User: The target is an RtcB family protein from Frankia sp. CN4: MNDPDRLDAIAARMVTAQRANRGARHLANAAVELGEPVETASVAIILDEYRQAYREVHRVLTSGDPEDILYLVARMDPVVTGGTGGTGGTGV

The starting design is a 67-residue minibinder: SAEEAMFDALIRIMTELKKSNATEEMKYDVVQVLRRAAKLGLSADELMRDYERVVAKHKRLARARAQ

This is the structural model for those sequences.
Amino acid sequence: MNDPDRLDAIAARMVTAQRANRGARHLANAAVELGEPVETASVAIILDEYRQAYREVHRVLTSGDPEDILYLVARMDPVVTGGTGGTGGTGV
Amino acid sequence: SAEEAMFDALIRIMTELKKSNATEEMKYDVVQVLRRAAKLGLSADELMRDYERVVAKHKRLARARAQ
Repeated sequence: MNDPDRLDAIAARMVTAQRANRGARHLANAAVELGEPVETASVAIILDEYRQAYREVHRVLTSGDPEDILYLVARMDPVVTGGTGGTGGTGV
Repeated sequence: SAEEAMFDALIRIMTELKKSNATEEMKYDVVQVLRRAAKLGLSADELMRDYERVVAKHKRLARARAQ
């Protein structure tokens, strides 16, 4: 069973990687529309981090308890982790 | 990429569970679908198909309880 601090770190890494990936896609799409070169080296770094972050999520999915899996995926929602803080107090 | 598709599927599933005020029984069934998909290396499309079976099961249960 993973402790909550480790699950929070995994979720935060995945959310940060997802935001970077969506930002890179937005910038690449904009560059194509403007006829400008895409920064391929930066895109490769962002994709590599995305894969590494997802590898940790995958380990929890395969080996974690049901409660840990639900906790992790709920924490990966960008609205929850990127918006206002939750009410807290699920009592752990 | 395959990872991106899986991430999007996970978020979609959890968003739908939250919107639907899923029962604890439904949440447990969904967790088993997620675990199986990860262990077997299923695609995001296969995950979504298995999830939709869970959704259909619980819609039927909810309809039966409303009678």

Where do they meet?

Advisor: On a largely helical face of the target. The binder's first helix lies against target residues including Tyr50, Tyr54, Val73 and Met76, while its second covers the stretch from His58 to Leu70. All structures and binding outcomes here are computed predictions, not measurements.

User: Would V31F leave binding unaffected?

Advisor: No, predicted binding drops sharply. Binder Val31, in the second helix, nestles against target Pro66, Ile69 and Leu70. With phenylalanine there, no reliable bound arrangement emerges, which suggests the ring is too large for the space.

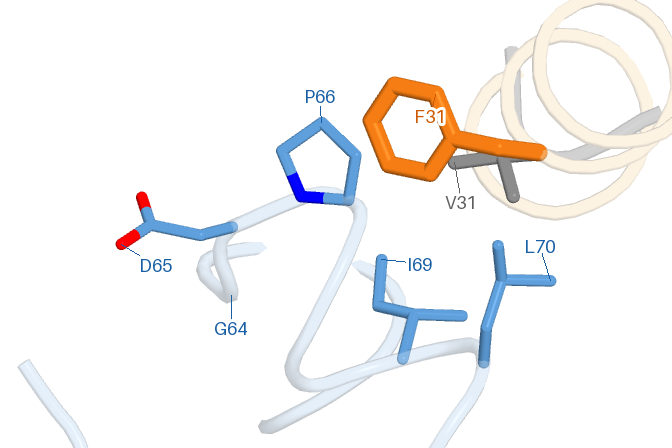
V31F, with the old side chain in gray, the new one in orange and target residues including Pro66, Ile69 and Leu70 in blue. Throughout, dashed lines are the polar contacts of just the one model drawn; the text counts only contacts that most of the models share.

User: Does L10Y give the target a stronger partner than the starting design?

Advisor: No, a much weaker one is predicted. Binder Leu10, in the first helix, rests on target Leu61, and the mutant cannot be placed with confidence. Tyrosine's bulk and polar hydroxyl may both be awkward in this hydrophobic spot.

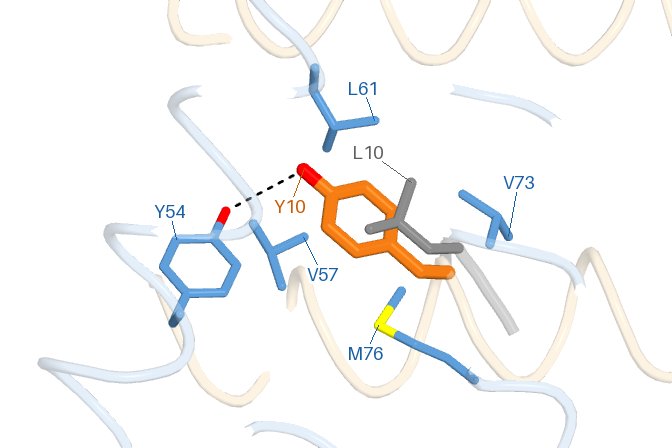
L10Y among target Tyr54, Val57, Leu61, Val73 and Met76.

User: Is the L10F mutant a stronger binder?

Advisor: No, it is predicted to be weaker. Binder Phe10 keeps the contact with target Leu61 and adds Tyr54, but leucine's shape apparently fits better. The loss is milder than with tyrosine, so the hydroxyl probably carries its own cost. The starting design remains the current lead.

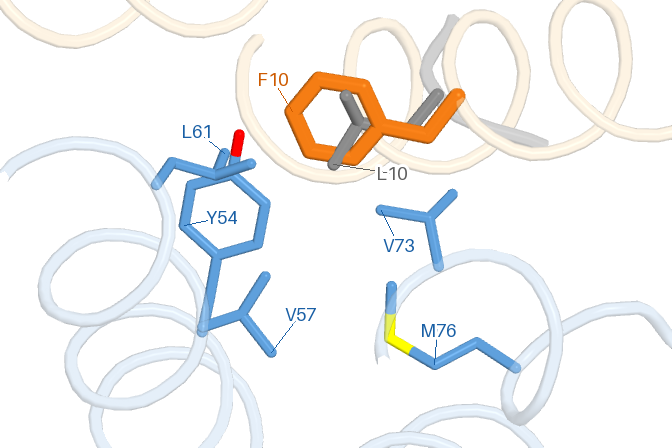
L10F beside target Tyr54 and Leu61.

User: Is it true that M26E would make no difference?

Advisor: No, predicted binding rises, and this mutant becomes the current lead. Neither methionine nor glutamate at this second-helix position holds a steady contact with the target, but the binder settles differently. Its Glu3 gains a salt bridge to target Arg55 and leaves Tyr50, its Phe7 trades target Gln18 for Ala53 and Tyr54, and its Glu4 loses a hydrogen bond to target Asn21. The benefit seems indirect, and the contacts do not reveal its cause.

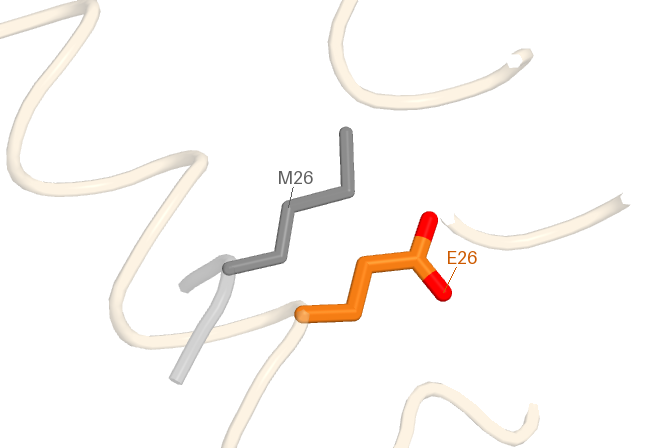
M26E, with no target residue near enough to draw.

User: With M26E carried forward, does E3A make a stronger partner?

Advisor: No, a weaker one in the predictions. Binder Ala3, early in the first helix, still touches target Tyr54 but cannot pair with Arg55. Losing that charge attraction is a plausible cause, although other contacts also rearrange.

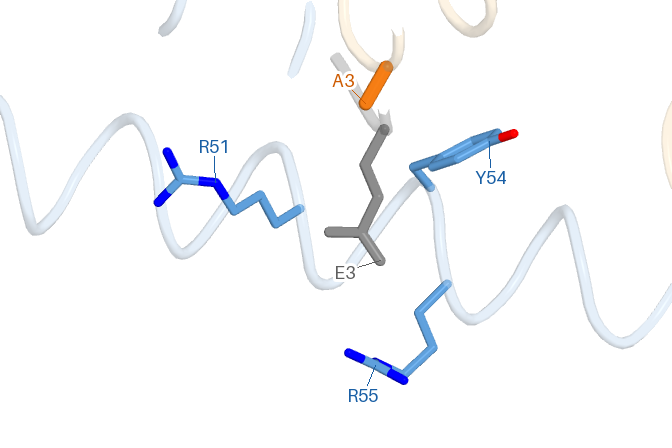
E3A near target Arg51, Tyr54 and Arg55.

User: Does the S1D mutant bind more strongly than the current lead?

Advisor: No, its predicted binding is equivalent, and the mutation is not kept. Binder Ser1, at the chain's tip, only grazes target Arg51, whereas aspartate forms a salt bridge with it. An ion pair at a loose, probably water-exposed end may be worth little.

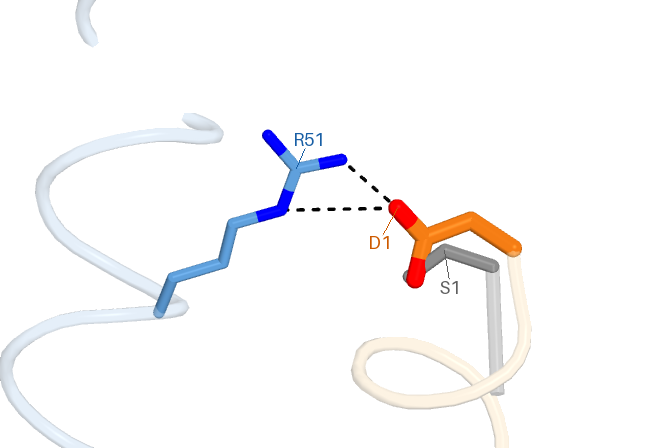
S1D next to target Arg51.

User: Would A38M and K39A together leave binding unchanged?

Advisor: No, computed binding falls steeply. In the binder's second helix, Ala38 sits against target Leu61 and hydrogen-bonds through its backbone to His58, while binder Lys39 leans on target Thr62. The methionine presses against all three target residues, and the new alanine scarcely reaches Thr62. The binder shifts and loses its bridge to target Arg55. Crowding at position 38 is plausible, but this pair cannot separate the two effects.

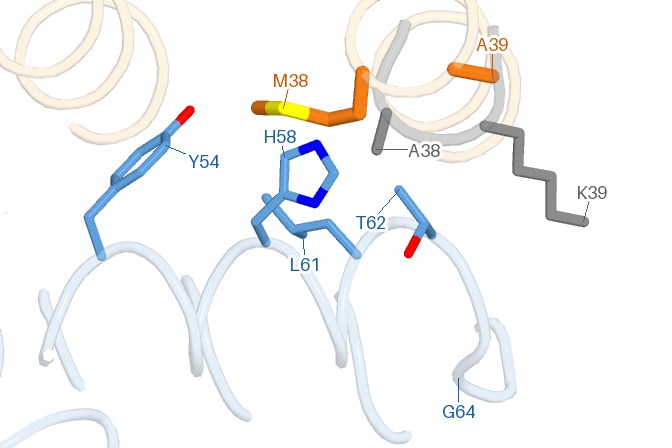
A38M and K39A facing target His58, Leu61 and Thr62.

User: Does F7Q give the target a stronger partner?

Advisor: No, a far weaker one is expected. Binder Phe7, in the first helix, lies among target Met14, Tyr50, Ala53, Tyr54 and Val57. Glutamine hydrogen-bonds to Tyr50 but touches only the two tyrosines, and binder Glu3 and Met6 lose hold of target Tyr54. In this lead, the new bond apparently cannot replace the ring's broad hydrophobic contact.

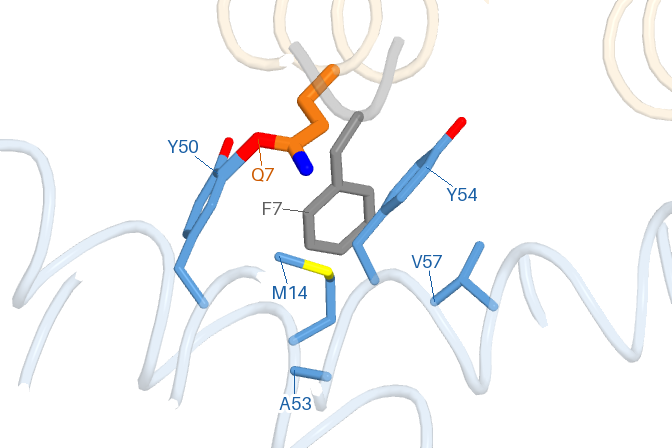
F7Q amid target Met14, Tyr50, Ala53, Tyr54 and Val57.

User: Is the mutant with E3K and K18R a stronger binder?

Advisor: No, it is modelled as weaker. Binder Lys3 loses the bridge to target Arg55. Further along the first helix, binder Lys18 lies against target Val73, Ala74 and Met76, hydrogen-bonding to the backbones of the last two, and arginine exchanges all this for a salt bridge with target Asp77. The binder also moves, and this mutant alone cannot assign the loss to either mutation.

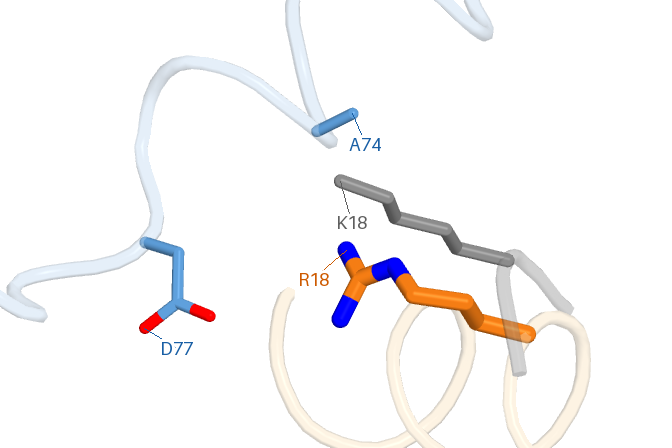
K18R near target Ala74 and Asp77, with the old binder laid onto the new pose.

User: Would binding stay the same with M14L and R35M?

Advisor: No, it is predicted to drop. The binder's Met14, in the first helix, reaches the target's Met14, Leu72, Val73 and Met76, but the shorter leucine keeps only the last two. In the second helix, binder Arg35 touches target Pro66 and Ile69, whereas methionine meets Gly64, Asp65 and Pro66. Either change in packing could be responsible.

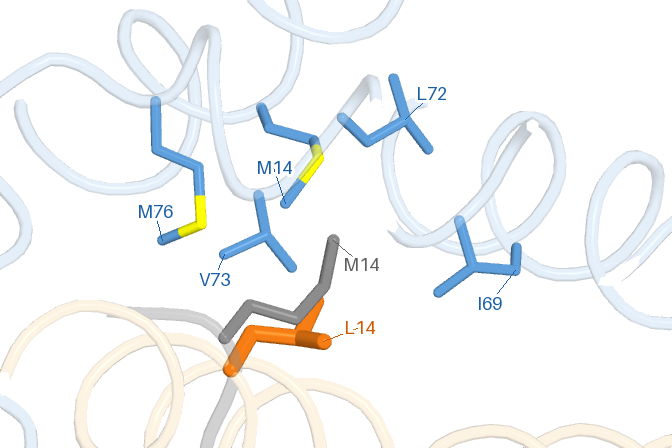
Binder mutation M14L among target Met14, Leu72, Val73 and Met76.

User: Does L17E make a stronger partner than the current lead?

Advisor: No, the prediction is a much weaker one. Binder Leu17, in the first helix, contacts target Val73, and the mutant has no dependable placement. Pushing a charged carboxylate against a nonpolar surface probably strips away its water without compensation.

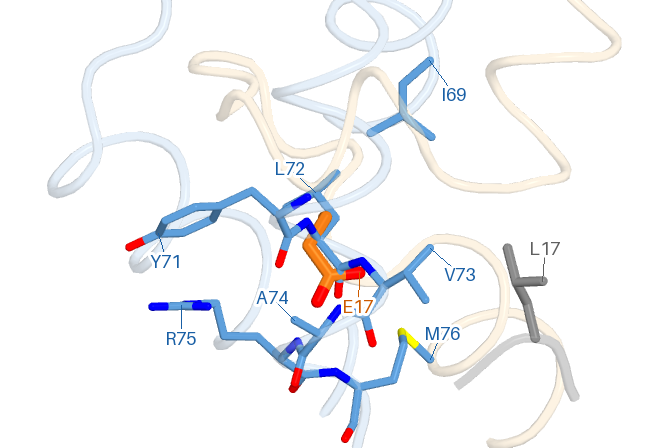
L17E laid onto the earlier design's pose, near target Leu72, Val73 and Met76.

User: Is the F7S mutant stronger?

Advisor: No, its computed binding is weaker. Binder Ser7 hydrogen-bonds to target Gln18 and Tyr50 but gives up the ring's contacts with target Met14, Ala53 and Val57, and the binder shifts. Lost packing again seems costly in this lead. Serine does less harm than glutamine, perhaps because a short polar group is easier to accommodate.

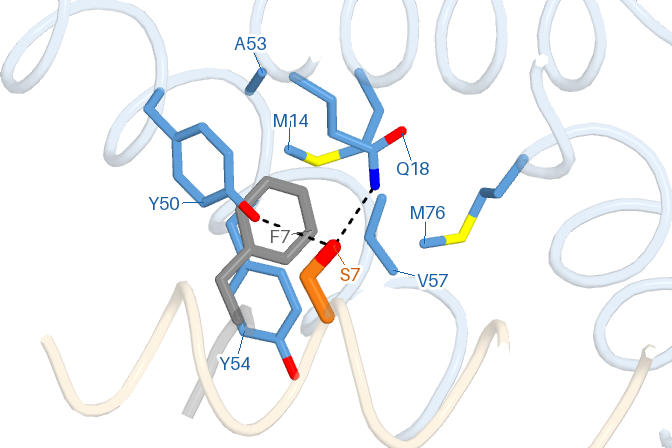
F7S with target Gln18, Tyr50, Ala53 and Tyr54.

User: Would E3K alone leave binding unaffected?

Advisor: No, predicted binding drops greatly. Lysine replaces the attraction to target Arg55 with a like charge, and as the binder moves, its Phe7 leaves target Tyr50, Ala53 and Tyr54 for Gln18 and Met76. Repulsion could explain why this is worse than alanine. The earlier double mutant suffers less, so K18R may cushion this particular loss.

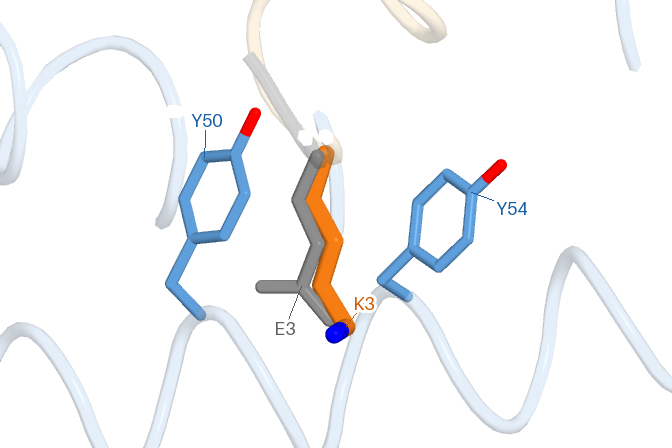
E3K by target Tyr50 and Tyr54, with the old binder laid onto the new pose.

User: Do R12L and K39P give the target a stronger partner?

Advisor: No, a far weaker one is predicted. Binder position 12, in the first helix, has no lasting target contact with either side chain. Binder Pro39 hardly reaches target Thr62, and neighbouring Ala38 loses its backbone hydrogen bond to target His58. Proline's tendency to distort helices makes it the likelier cause, though neither mutation is tested alone.

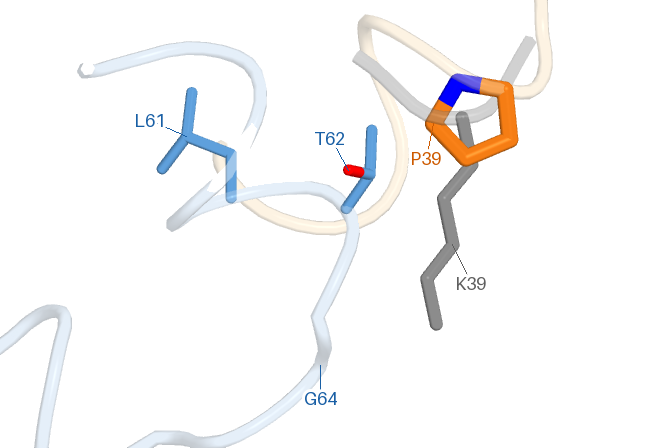
K39P beside target Leu61, Thr62 and Gly64.

User: Is the A38L mutant a stronger binder than the current lead?

Advisor: No, it is expected to be much weaker. Binder Ala38 sits close to target His58 and Leu61, and with leucine no convincing complex forms. Together with the mutant containing A38M, this suggests there is room only for a small side chain.

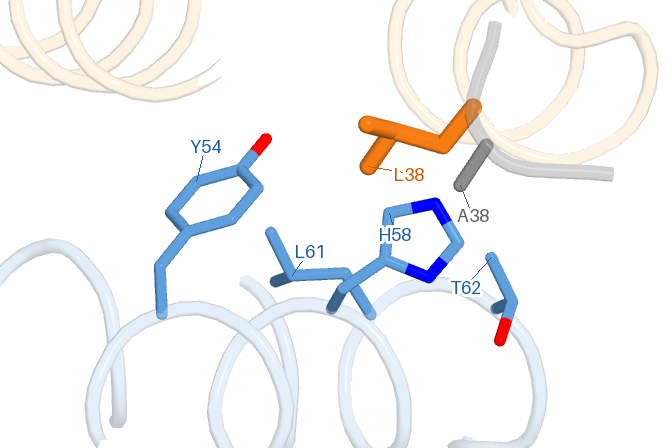
A38L facing target Tyr54, His58, Leu61 and Thr62.

User: Is it true that E3Y would leave binding as it is?

Advisor: No, modelled binding falls sharply. Binder Tyr3 touches target Tyr50, Arg51 and Tyr54 but has no charge to pair with Arg55. The binder shifts, drawing its Phe7 away from target Ala53, Tyr54 and Val57. Alanine, lysine and tyrosine all trail glutamate, consistent with a preference for acid near the target's arginines.

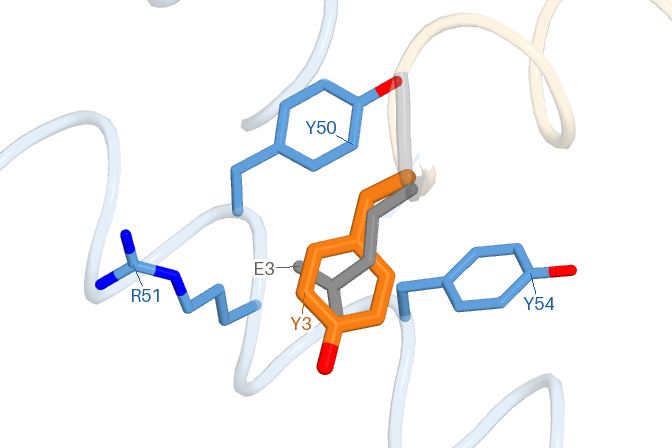
E3Y near target Tyr50, Arg51 and Tyr54, with the old binder laid onto the new pose.

User: Does V31A give the target a stronger partner?

Advisor: Yes, a stronger one is predicted, and V31A joins M26E in the current lead. Binder Ala31 keeps valine's contacts with target Pro66 and Leu70 while releasing Ile69. The binder resettles: its Glu4 regains the hydrogen bond to target Asn21, and its Phe7 moves from target Tyr50 and Ala53 to Gln18. The bridge from binder Glu3 to target Arg55 disappears, so it is not indispensable. Given the phenylalanine result at position 31, less bulk probably lets the second helix seat better.

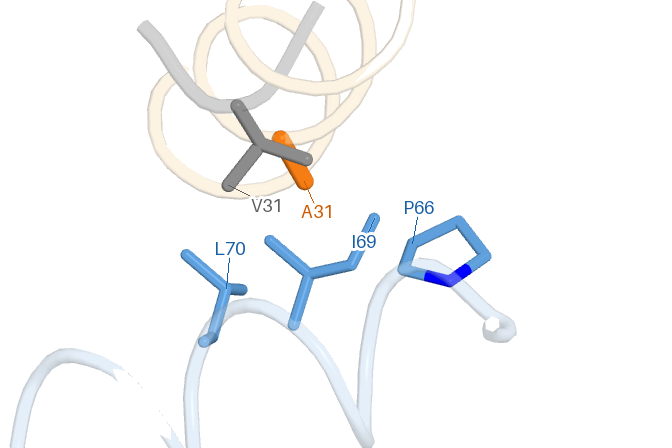
V31A against target Pro66, Ile69 and Leu70.

User: Is the mutant with F7T and L34F stronger than this lead?

Advisor: Yes, it is predicted to be stronger, and both mutations are kept. Binder Thr7 retains contacts with target Gln18 and Met76, loses target Met14 and hydrogen-bonds to Tyr50. In the second helix, binder Phe34 keeps leucine's contact with target Ile69 and adds Val73. Binder Arg35 also gains contact with target Ile69 and a hydrogen bond to the backbone of Thr62.

A polar residue at position 7 may cost less now, because the ring has already left part of the patch it occupies in the lead used for F7Q and F7S. Alternatively, Phe34 may outweigh a loss there. No mutant separates these possibilities.

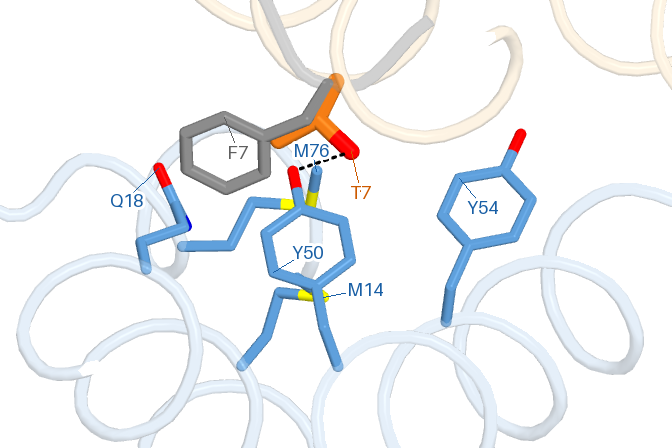
F7T among target Met14, Gln18, Tyr50, Tyr54 and Met76.

User: Which design is best overall?

Advisor: The one carrying F7T, M26E, V31A and L34F, which has a confidently modelled interface and is predicted to bind far better than the start: SAEEAMTDALIRIMTELKKSNATEEEKYDVAQVFRRAAKLGLSADELMRDYERVVAKHKRLARARAQ

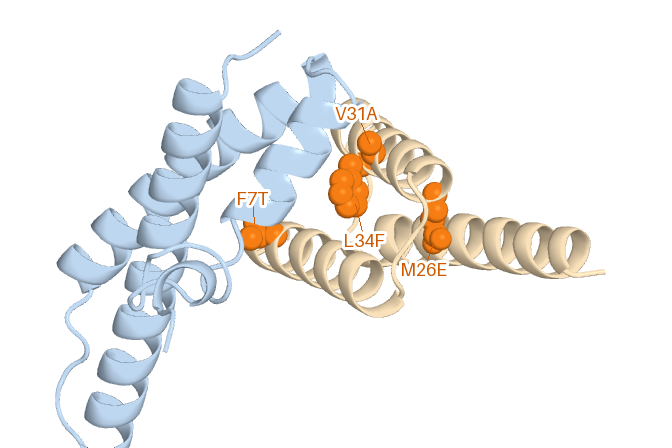
The final complex, with the target in pale blue, the binder in pale orange and the side chains changed from the start as orange spheres.

User: What does this target want from a binder?

Advisor: The predictions favor a closely fitted hydrophobic centre with polar contacts around it. On the binder's first helix, Met6 meets target Tyr54, Leu10 and Ile11 meet target Met76, and Met14 covers target Leu70, Val73 and Ala74. Acidic residues suit that helix's start, where Glu3 outperforms every replacement tried and Glu4 pairs with target Arg25 and Asn21. Binder position 7 depends on context: phenylalanine beats glutamine and serine in one lead, while threonine works alongside Ala31 and Phe34.

On the second helix, the predictions favor small side chains at 31 and 38, facing target Pro66 and Leu61 respectively. Between them, a ring at 34 fits against target Ile69 and Val73, though its own contribution is untested. Binder Arg35 hydrogen-bonds to the target backbone at Thr62 and Gly64, and binder Glu26 helps without a steady contact.

They disfavor bulk at binder positions 31 and 38, aromatic rings at 10, an acid at 17, a positive charge at 3 and probably proline at 39. An added salt bridge or hydrogen bond does not by itself improve predicted binding, especially when packing is lost in exchange.